The surface that this antibody Fv covers on its target, an archaeal ArsR family transcriptional regulator, spans helices, strands and neighbouring loops, and mixes exposed hydrophobic side chains with charged ones. All structures and binding effects described here are computed predictions, and none has been measured.

The target sequence is: MTSDDLLPMIWDALGADRLTTLEATDRLEDLFKYRCPDDLAKTLMKFRKAGLIKGEISMDRGGWVWWVDDECRSKGV

The starting antibody, numbered sequentially along each chain rather than by an antibody convention, is: VH: QVQLVQSGAEVKKPGASVKVSCKASGYTFTDFSMHWVRQAPGQGLEWMGYIEPKNGATKYNEKFKGKATMTSDTSASTAYMELSSLRSDDTAVYYCARFNDEDVFALDYWGQGTTVTVSS VL: DIVMTQSPSTLSASVGDRVTITCKASQSVYAFLAWYQQKPGKAPKLLISDADSLQSGVPSRFSGSGSGTEFTLTISSLQPDDFATYFCQQNLLLPFTFGQGTKLEIK

Computed backbone of the complex, before any changes:
Amino acid sequence: MTSDDLLPMIWDALGADRLTTLEATDRLEDLFKYRCPDDLAKTLMKFRKAGLIKGEISMDRGGWVWWVDDECRSKGV
Amino acid sequence: QVQLVQSGAEVKKPGASVKVSCKASGYTFTDFSMHWVRQAPGQGLEWMGYIEPKNGATKYNEKFKGKATMTSDTSASTAYMELSSLRSDDTAVYYCARFNDEDVFALDYWGQGTTVTVSS
Amino acid sequence: DIVMTQSPSTLSASVGDRVTITCKASQSVYAFLAWYQQKPGKAPKLLISDADSLQSGVPSRFSGSGSGTEFTLTISSLQPDDFATYFCQQNLLLPFTFGQGTKLEIK
């Protein structure tokens, strides 16, 4: 499975939430019965650079946090 | 061209404080967080914390809470780190470094370092 | 805190050698790993981000690989300019942490 094939799954996993990298990994595994590869972070970074998801280092969460909003979804046609 | 220029070396006595500056140029100062890294003589690198110049928010490595205070002046494109109650084991080189979270995801530019020597 | 352990601590090699430096994380850092080069008296310089992305201006003889807990930095043909100390760093979780460093000495 290529990284581009993961976008719909990542959007579904993020949903309306803001998730850490670990939480996103856990939700992908729960939703799709699928062990996420260790390089998921590179896919997240690629999609963030493309504006397809958002992410930042959160002081409150102590690490990277990811989410998707309407702006992001509009770019994924 | 991105450049971080730090203030000059300092020699201090125990109990004093020191404020190190890091002036940024070549990019929009408020777009990236500024991190501070220490290197004791002959030792490795230690991450101390960072400031977000956009909003002044800070996060410290627990080891340096109460020792370091990070601030910034957006009008001067300058970050500061103050070390208080200096002890001899605070002797180190202190670096500022920009964290690029747009396309690199690392500390991509570093200041030249400021040597702080604490001796009686 | 995530502990980053480098091996070896010191490496001696000759010009033209292939050199490999290893970095091991105490827990998965996915690909949130960078490599820095530091020459004596100088600030660290970023070589590689996100485990395997070479920075602009860094010679192509440098490469990075790995994900999860084990990472390598490879210099395919060692040059005199490569004599330095190398650090890995994880940037997944705060506090960011560095490996202890690997000093590369030329025989």

In the starting model, heavy-chain CDR-H2 surrounds target M59, while CDR-H3 reaches target M45, R48, K49, I57 and W64. Light-chain CDR-L1 and CDR-L2 lie across target T21, D38, A41, K42 and M45, and CDR-L3 meets the target strands at I57, G62 and W64. Each new design modifies the best one so far, called the working design.

The first design is heavy-chain F105->N + light-chain S28->N. The phenylalanine rests against target M45, R48 and W64, whereas the serine only grazes target D38. The result is a predicted gain, and both changes are kept. Heavy-chain N105 retains only the packing on target M45, light-chain N28 stays peripheral, and other residues lose packing on target M45, K49 and W64. The contacts do not explain the improvement.

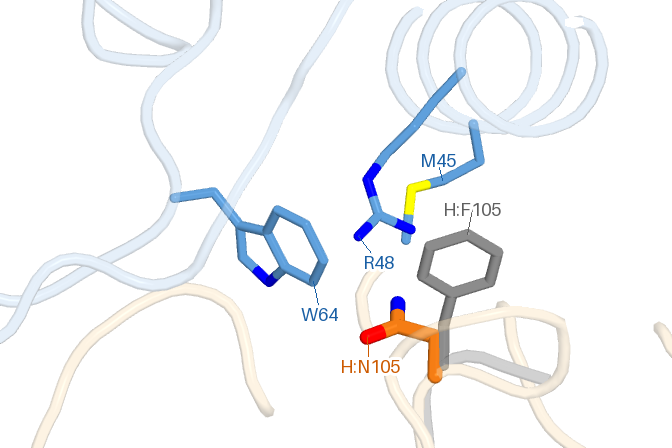
Heavy-chain F105->N is shown beside target M45, R48 and W64, with the old side chain gray, the new one orange and target residues blue. Only one of the repeated predictions is pictured each time, with dashes for its possible hydrogen bonds; the description keeps to bonds found in a majority of the models.

Heavy-chain K59->R + N105->F + light-chain D52->E + F96->V alters residues that respectively touch target M59, touch M45, form a salt bridge with K42 and touch I57. A large predicted loss follows, and the working design stands. The variant cannot be placed reliably on the target, so the cause remains open.

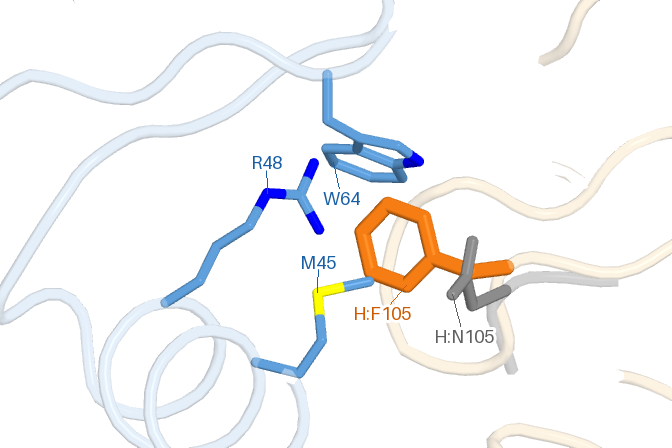
Heavy-chain N105->F is laid onto the earlier design's pose near target M45, R48 and W64.

In light-chain A31->S + L92->H, the alanine sits against target K42, and the leucine skims target T21 and G62 through W64. This pair brings a predicted gain and becomes the working design. The serine adds a hydrogen bond to the backbone of target K42, while the histidine remains marginal. Light-chain F32 picks up target T21, although light-chain N91 loses its backbone hydrogen bond to target W64. The added bond and packing may help, but neither change is tested alone.

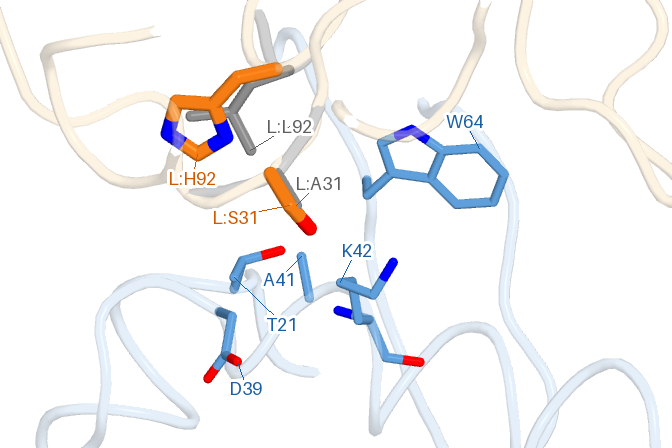
Light-chain A31->S + L92->H appears with target T21, A41, K42 and W64.

Heavy-chain Y50->R + E102->R + D103->F + N105->F replaces a tyrosine on target M59, acidic residues at the fringes of target R48 and K49, and an asparagine now touching target M45 and W64. The predicted loss is large, and nothing is retained. No dependable pose emerges, though making CDR-H3 more positive beside basic target residues is plausibly unfavorable.

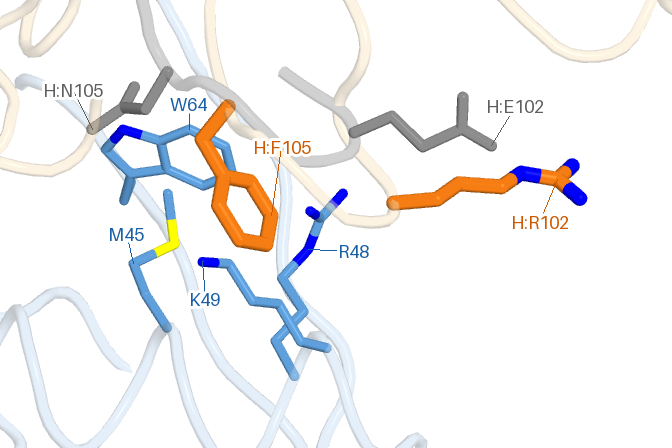
Heavy-chain N105->F + E102->R is drawn with target M45, R48, K49 and W64.

Heavy-chain T58->A + light-chain Y30->F changes a threonine that brushes target M59 and a tyrosine that contacts target T21, D38, L40 and A41 and hydrogen-bonds to T25. Predicted binding is essentially unchanged, so the pair is not adopted. Phenylalanine keeps target T21 and D38 but lacks the hydroxyl for the T25 bond, suggesting that this bond contributes little overall.

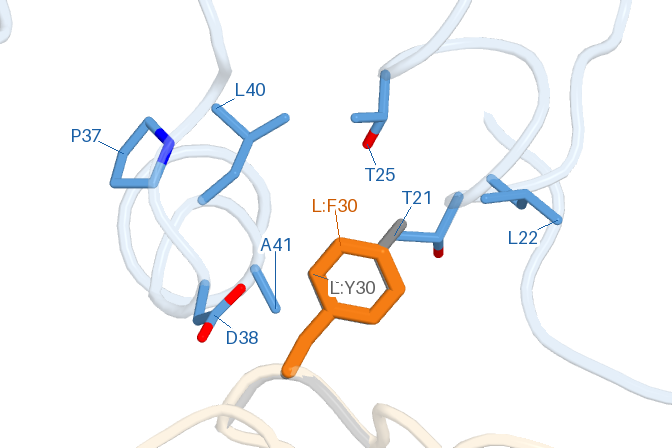
Light-chain Y30->F is shown among target T21, T25, D38, L40 and A41.

Heavy-chain N105->F + light-chain Y30->F changes the same tyrosine together with the asparagine on target M45 and W64. The prediction stays level, and the working design is left in place. Heavy-chain F105 extends to target R48 and K49, light-chain F30 lies on target T21 and L22, and light-chain D50 gains a salt bridge and a backbone hydrogen bond to target K42. These additions may merely offset the tyrosine's lost contacts.

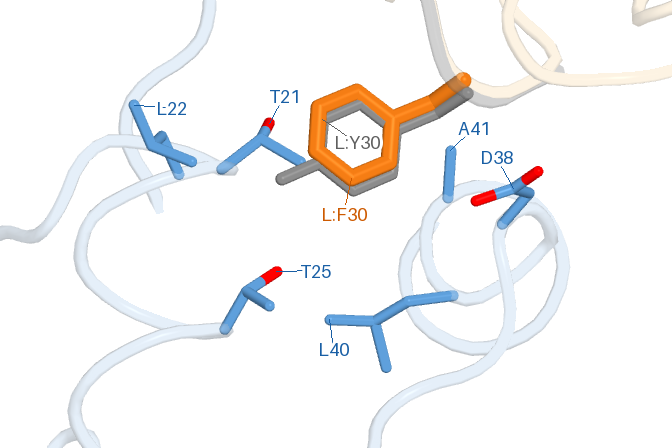
Light-chain Y30->F appears near target T21, L22, T25 and D38.

The design heavy-chain E52->A + A57->P + T58->S + light-chain F32->M alters CDR-H2 residues on or near target M59, along with a ring lying against target T21, A41, M45 and W64. It gives a predicted loss and is dropped. The methionine holds only target A41 and W64, and heavy-chain A52 scarcely reaches target M59. A flexible chain may cover this patch less well than a flat ring, though the CDR-H2 changes could also contribute.

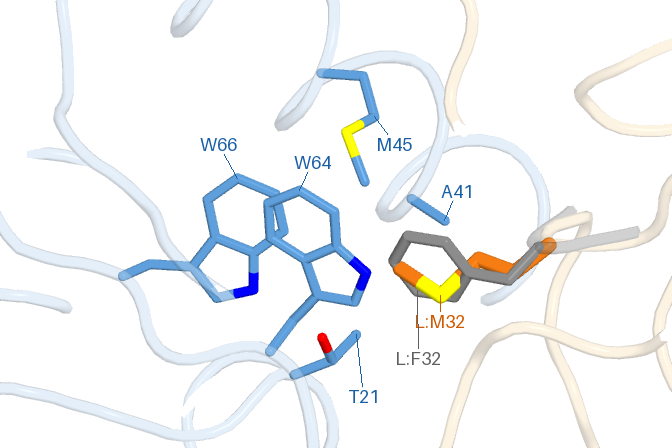
Light-chain F32->M faces target T21, A41, M45, W64 and W66.

Light-chain S53->T + N91->S concerns residues in faint contact with target K42 and W64, respectively. There is neither a predicted gain nor a loss, and the changes are set aside. Light-chain S91 makes a backbone hydrogen bond to target W64, the threonine finds no steady partner, and light-chain Y30 loses its bond to target T25. Small effects may cancel.

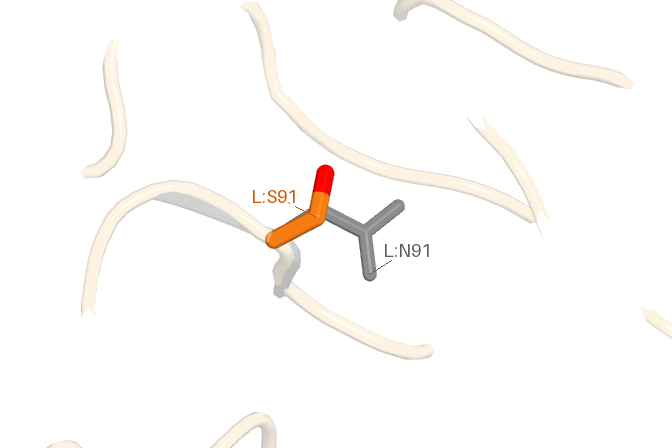
Light-chain N91->S is shown with no target residue close enough to draw.

With heavy-chain A57->F + light-chain H92->Q, the outgoing alanine touches target M59 and the histidine borders target T21 and G62 through W64. A large predicted loss rules the pair out. The phenylalanine has no stable target contact, the glutamine stays marginal, and CDR-L1 loses contacts with target T21, T25 and D38, despite new polar links elsewhere to target K49 and W64. The ring may be too bulky for its site and shift the antibody, but the glutamine cannot be excluded as a cause.

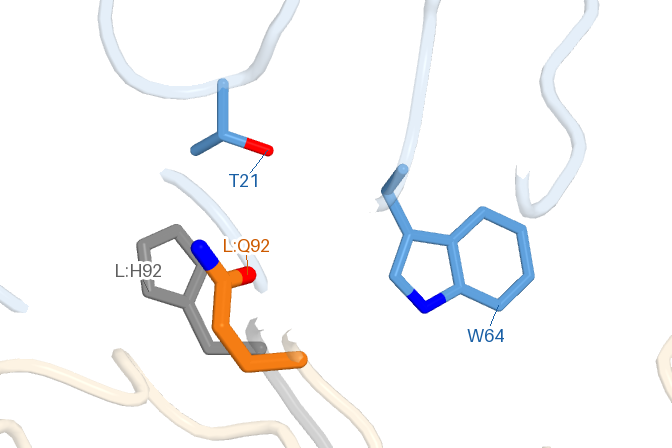
Light-chain H92->Q is drawn beside target T21 and W64.

Light-chain N28->Q + F32->A lengthens a residue at the edge of target D38 and removes the ring covering target T21, A41, M45 and W64. The design suffers a large predicted loss and is discarded. Glutamine hydrogen-bonds to target D38, but alanine makes no lasting contact, and light-chain S31 stops packing against target K42. A peripheral hydrogen bond probably cannot repay the loss of so much hydrophobic burial.

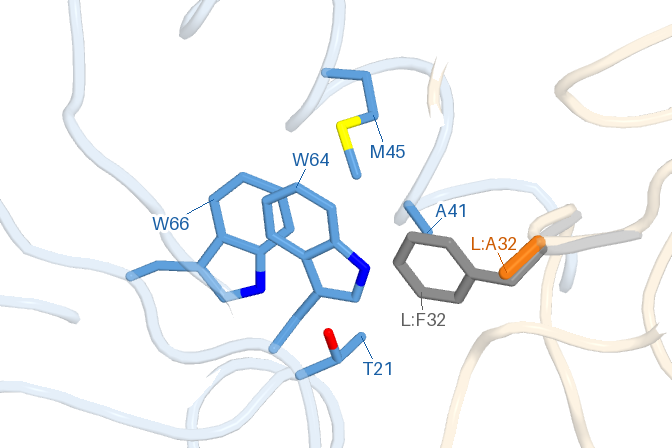
Light-chain F32->A appears opposite target T21, A41, M45, W64 and W66.

In heavy-chain T58->I + E102->Y + D103->N + light-chain S31->G, the heavy-chain residues only graze target M59, R48 and K49, while the serine packs and hydrogen-bonds at target K42. The outcome is a predicted loss, leaving the working design as it is. The heavy-chain replacements remain peripheral, glycine merely brushes target A41, and light-chain Y30 loses target T25 and D38. A looser CDR-L1 or less negative charge near the basic helix could be responsible.

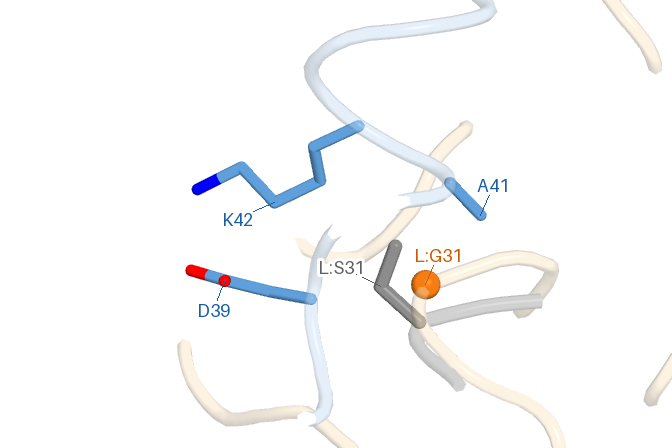
Light-chain S31->G is shown with target D39, A41 and K42.

Heavy-chain Y50->N + light-chain S31->K + F32->V + H92->Q replaces the tyrosine on target M59, the serine on target K42, the ring on the patch around target M45 and W64, and the peripheral histidine. It is rejected with a large predicted loss. Without a trustworthy pose, the removal of aromatic surface and a lysine placed near target K42 are only possible explanations.

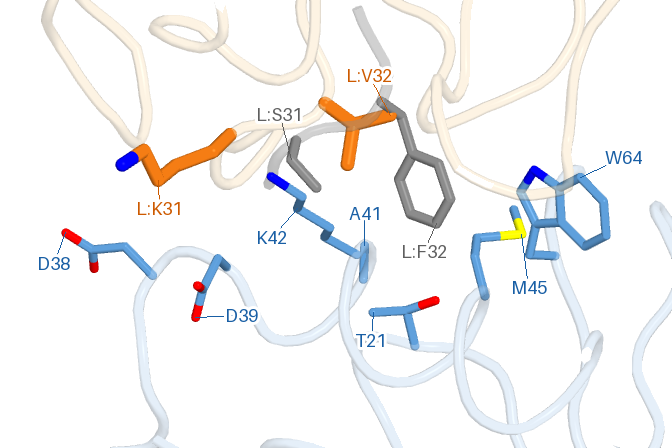
Light-chain S31->K + F32->V is drawn near target A41, K42, M45 and W64.

Heavy-chain N105->F + light-chain Y30->F + S31->A + S53->T involves the asparagine on target M45 and W64, the tyrosine bonded to target T25, and serines that respectively bond to and graze target K42. Together they yield a predicted gain, and all four enter the working design. Heavy-chain F105 covers target M45, R48 and W64, and light-chain F30 meets target T21 and A41. Target K42 now has packing from light-chain A31, a hydrogen bond from light-chain T53, and a salt bridge and backbone hydrogen bond from light-chain D50. Since the two phenylalanines alone are neutral, the changes at light-chain 31 and 53 probably tip the balance in this setting, perhaps by seating the lysine better.

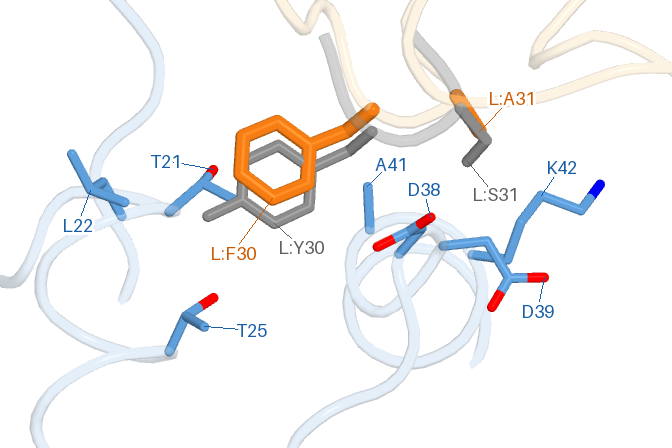
Light-chain Y30->F + S31->A appears with target T21, T25, A41 and K42.

Heavy-chain T58->A + light-chain A31->S + H92->D + F96->W changes the marginal threonine and histidine, the alanine on target K42 and a phenylalanine on target I57. A predicted loss results, and none is carried forward. Serine and tryptophan keep their predecessors' partners, but the serine makes no hydrogen bond this time. Light-chain D50 loses its salt bridge to target K42 and light-chain F30 leaves target A41, which may outweigh a new bond from heavy-chain K59 to the target M59 backbone.

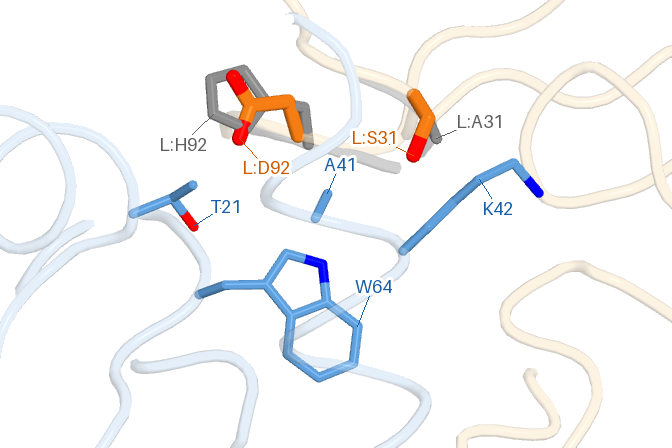
Light-chain A31->S + H92->D is shown alongside target T21, A41, K42 and W64.

Heavy-chain E102->Q + F105->L replaces an acid bordering target R48 and K49 and the ring on target M45, R48 and W64. The working design is retained after a predicted loss. Leucine misses target R48, glutamine only grazes it, and heavy-chain D101 loses packing on target W64. Reduced reach or lost charge may matter, although the earlier gain with asparagine shows that a ring is not always required here.

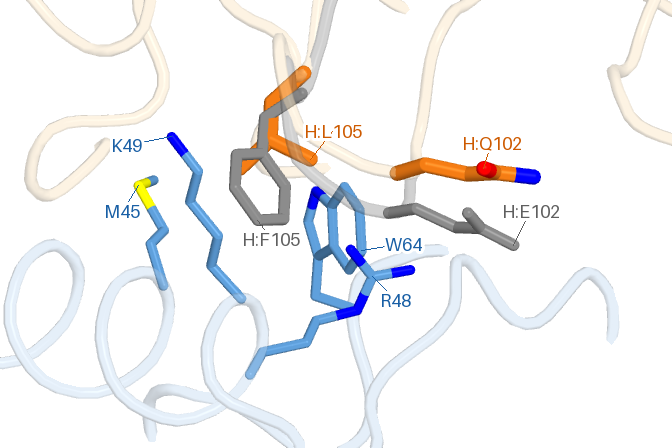
Heavy-chain F105->L + E102->Q lies beside target M45, R48, K49 and W64.

Light-chain T53->S + F96->W exchanges the threonine bonded to target K42 and the phenylalanine against target I57. This produces a predicted loss and is not kept. Serine barely reaches the lysine, tryptophan still touches target I57, and heavy-chain D101 loses target W64. Threonine's methyl group may help orient its hydroxyl, or the larger ring may disturb its neighbours.

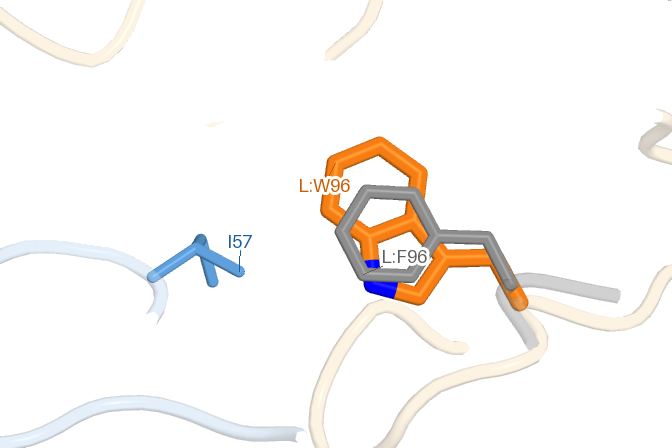
Light-chain F96->W is drawn against target I57.

Heavy-chain Y50->P + light-chain F30->D replaces one ring on target M59 and another on target T21 and A41. The prediction is a large loss, and both changes are dropped. Proline still touches target M59, and aspartate contacts target D39 and A41 and hydrogen-bonds to the backbone of L40 and A41, but light-chain F32 loses target T21. Proline may distort its strand, and the new acid may be poorly tolerated near target D38 and D39.

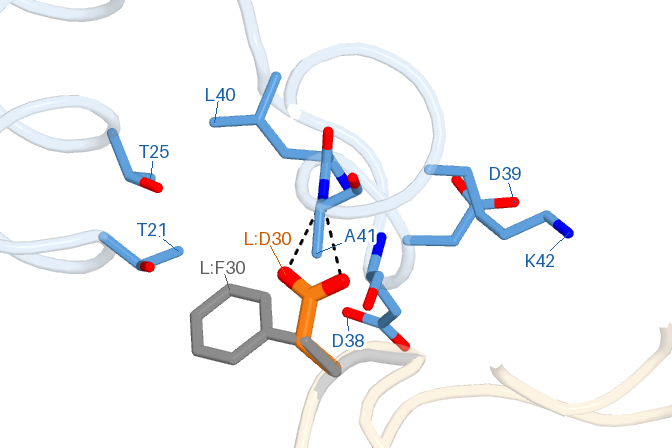
Light-chain F30->D is shown among target T21, D38, D39, L40 and A41.

The best design overall is the one formed by heavy-chain N105->F + light-chain Y30->F + S31->A + S53->T. Two of those changes restore starting residues, so its net difference from the start is light-chain S28->N + Y30->F + S53->T + L92->H. It shows a large predicted gain over the starting antibody, with a confidently modelled interface.

Its sequence is: VH: QVQLVQSGAEVKKPGASVKVSCKASGYTFTDFSMHWVRQAPGQGLEWMGYIEPKNGATKYNEKFKGKATMTSDTSASTAYMELSSLRSDDTAVYYCARFNDEDVFALDYWGQGTTVTVSS VL: DIVMTQSPSTLSASVGDRVTITCKASQNVFAFLAWYQQKPGKAPKLLISDADTLQSGVPSRFSGSGSGTEFTLTISSLQPDDFATYFCQQNHLLPFTFGQGTKLEIK

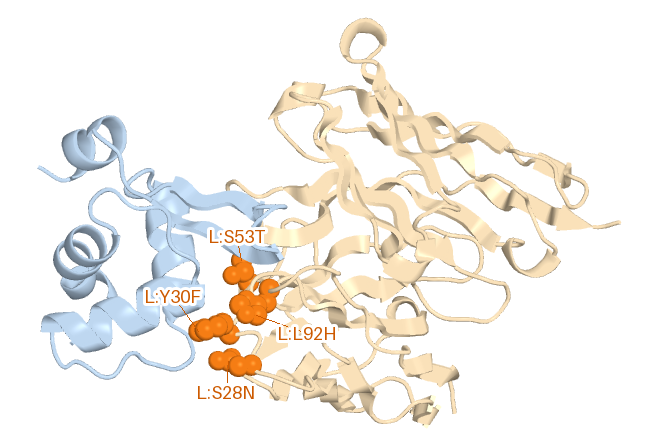
The final complex shows the target in pale blue and the antibody in pale orange, with side chains that differ from the start as orange spheres.

The predictions favor a binder that covers target T21, A41, M45, W64 and W66 with broad hydrophobic side chains. Light-chain F32 is central, and every design replacing it loses ground, though always alongside other changes. Light-chain F30 and heavy-chain F99 and F105 extend this cover, with tyrosine tolerated at light-chain 30 and asparagine at heavy-chain 105. The target's basic residues suit acidic and hydroxyl partners: light-chain D50, D52 and T53 around target K42, with a small alanine or serine at light-chain 31, and heavy-chain D101 against target R48. Along the strands and their loop, the favored arrangement keeps light-chain L94 and F96 on target I57, light-chain backbone bonds to target G62 and W64, and heavy-chain Y50, E52, A57 and K59 around target M59.

On the evidence of combined changes, the predictions argue against shrinking light-chain F32, replacing heavy-chain Y50, adding bulk at heavy-chain 57 or light-chain 96, and stripping acidic residues from CDR-H3. New hydrogen bonds at the rim are not expected to make up for lost packing at the centre.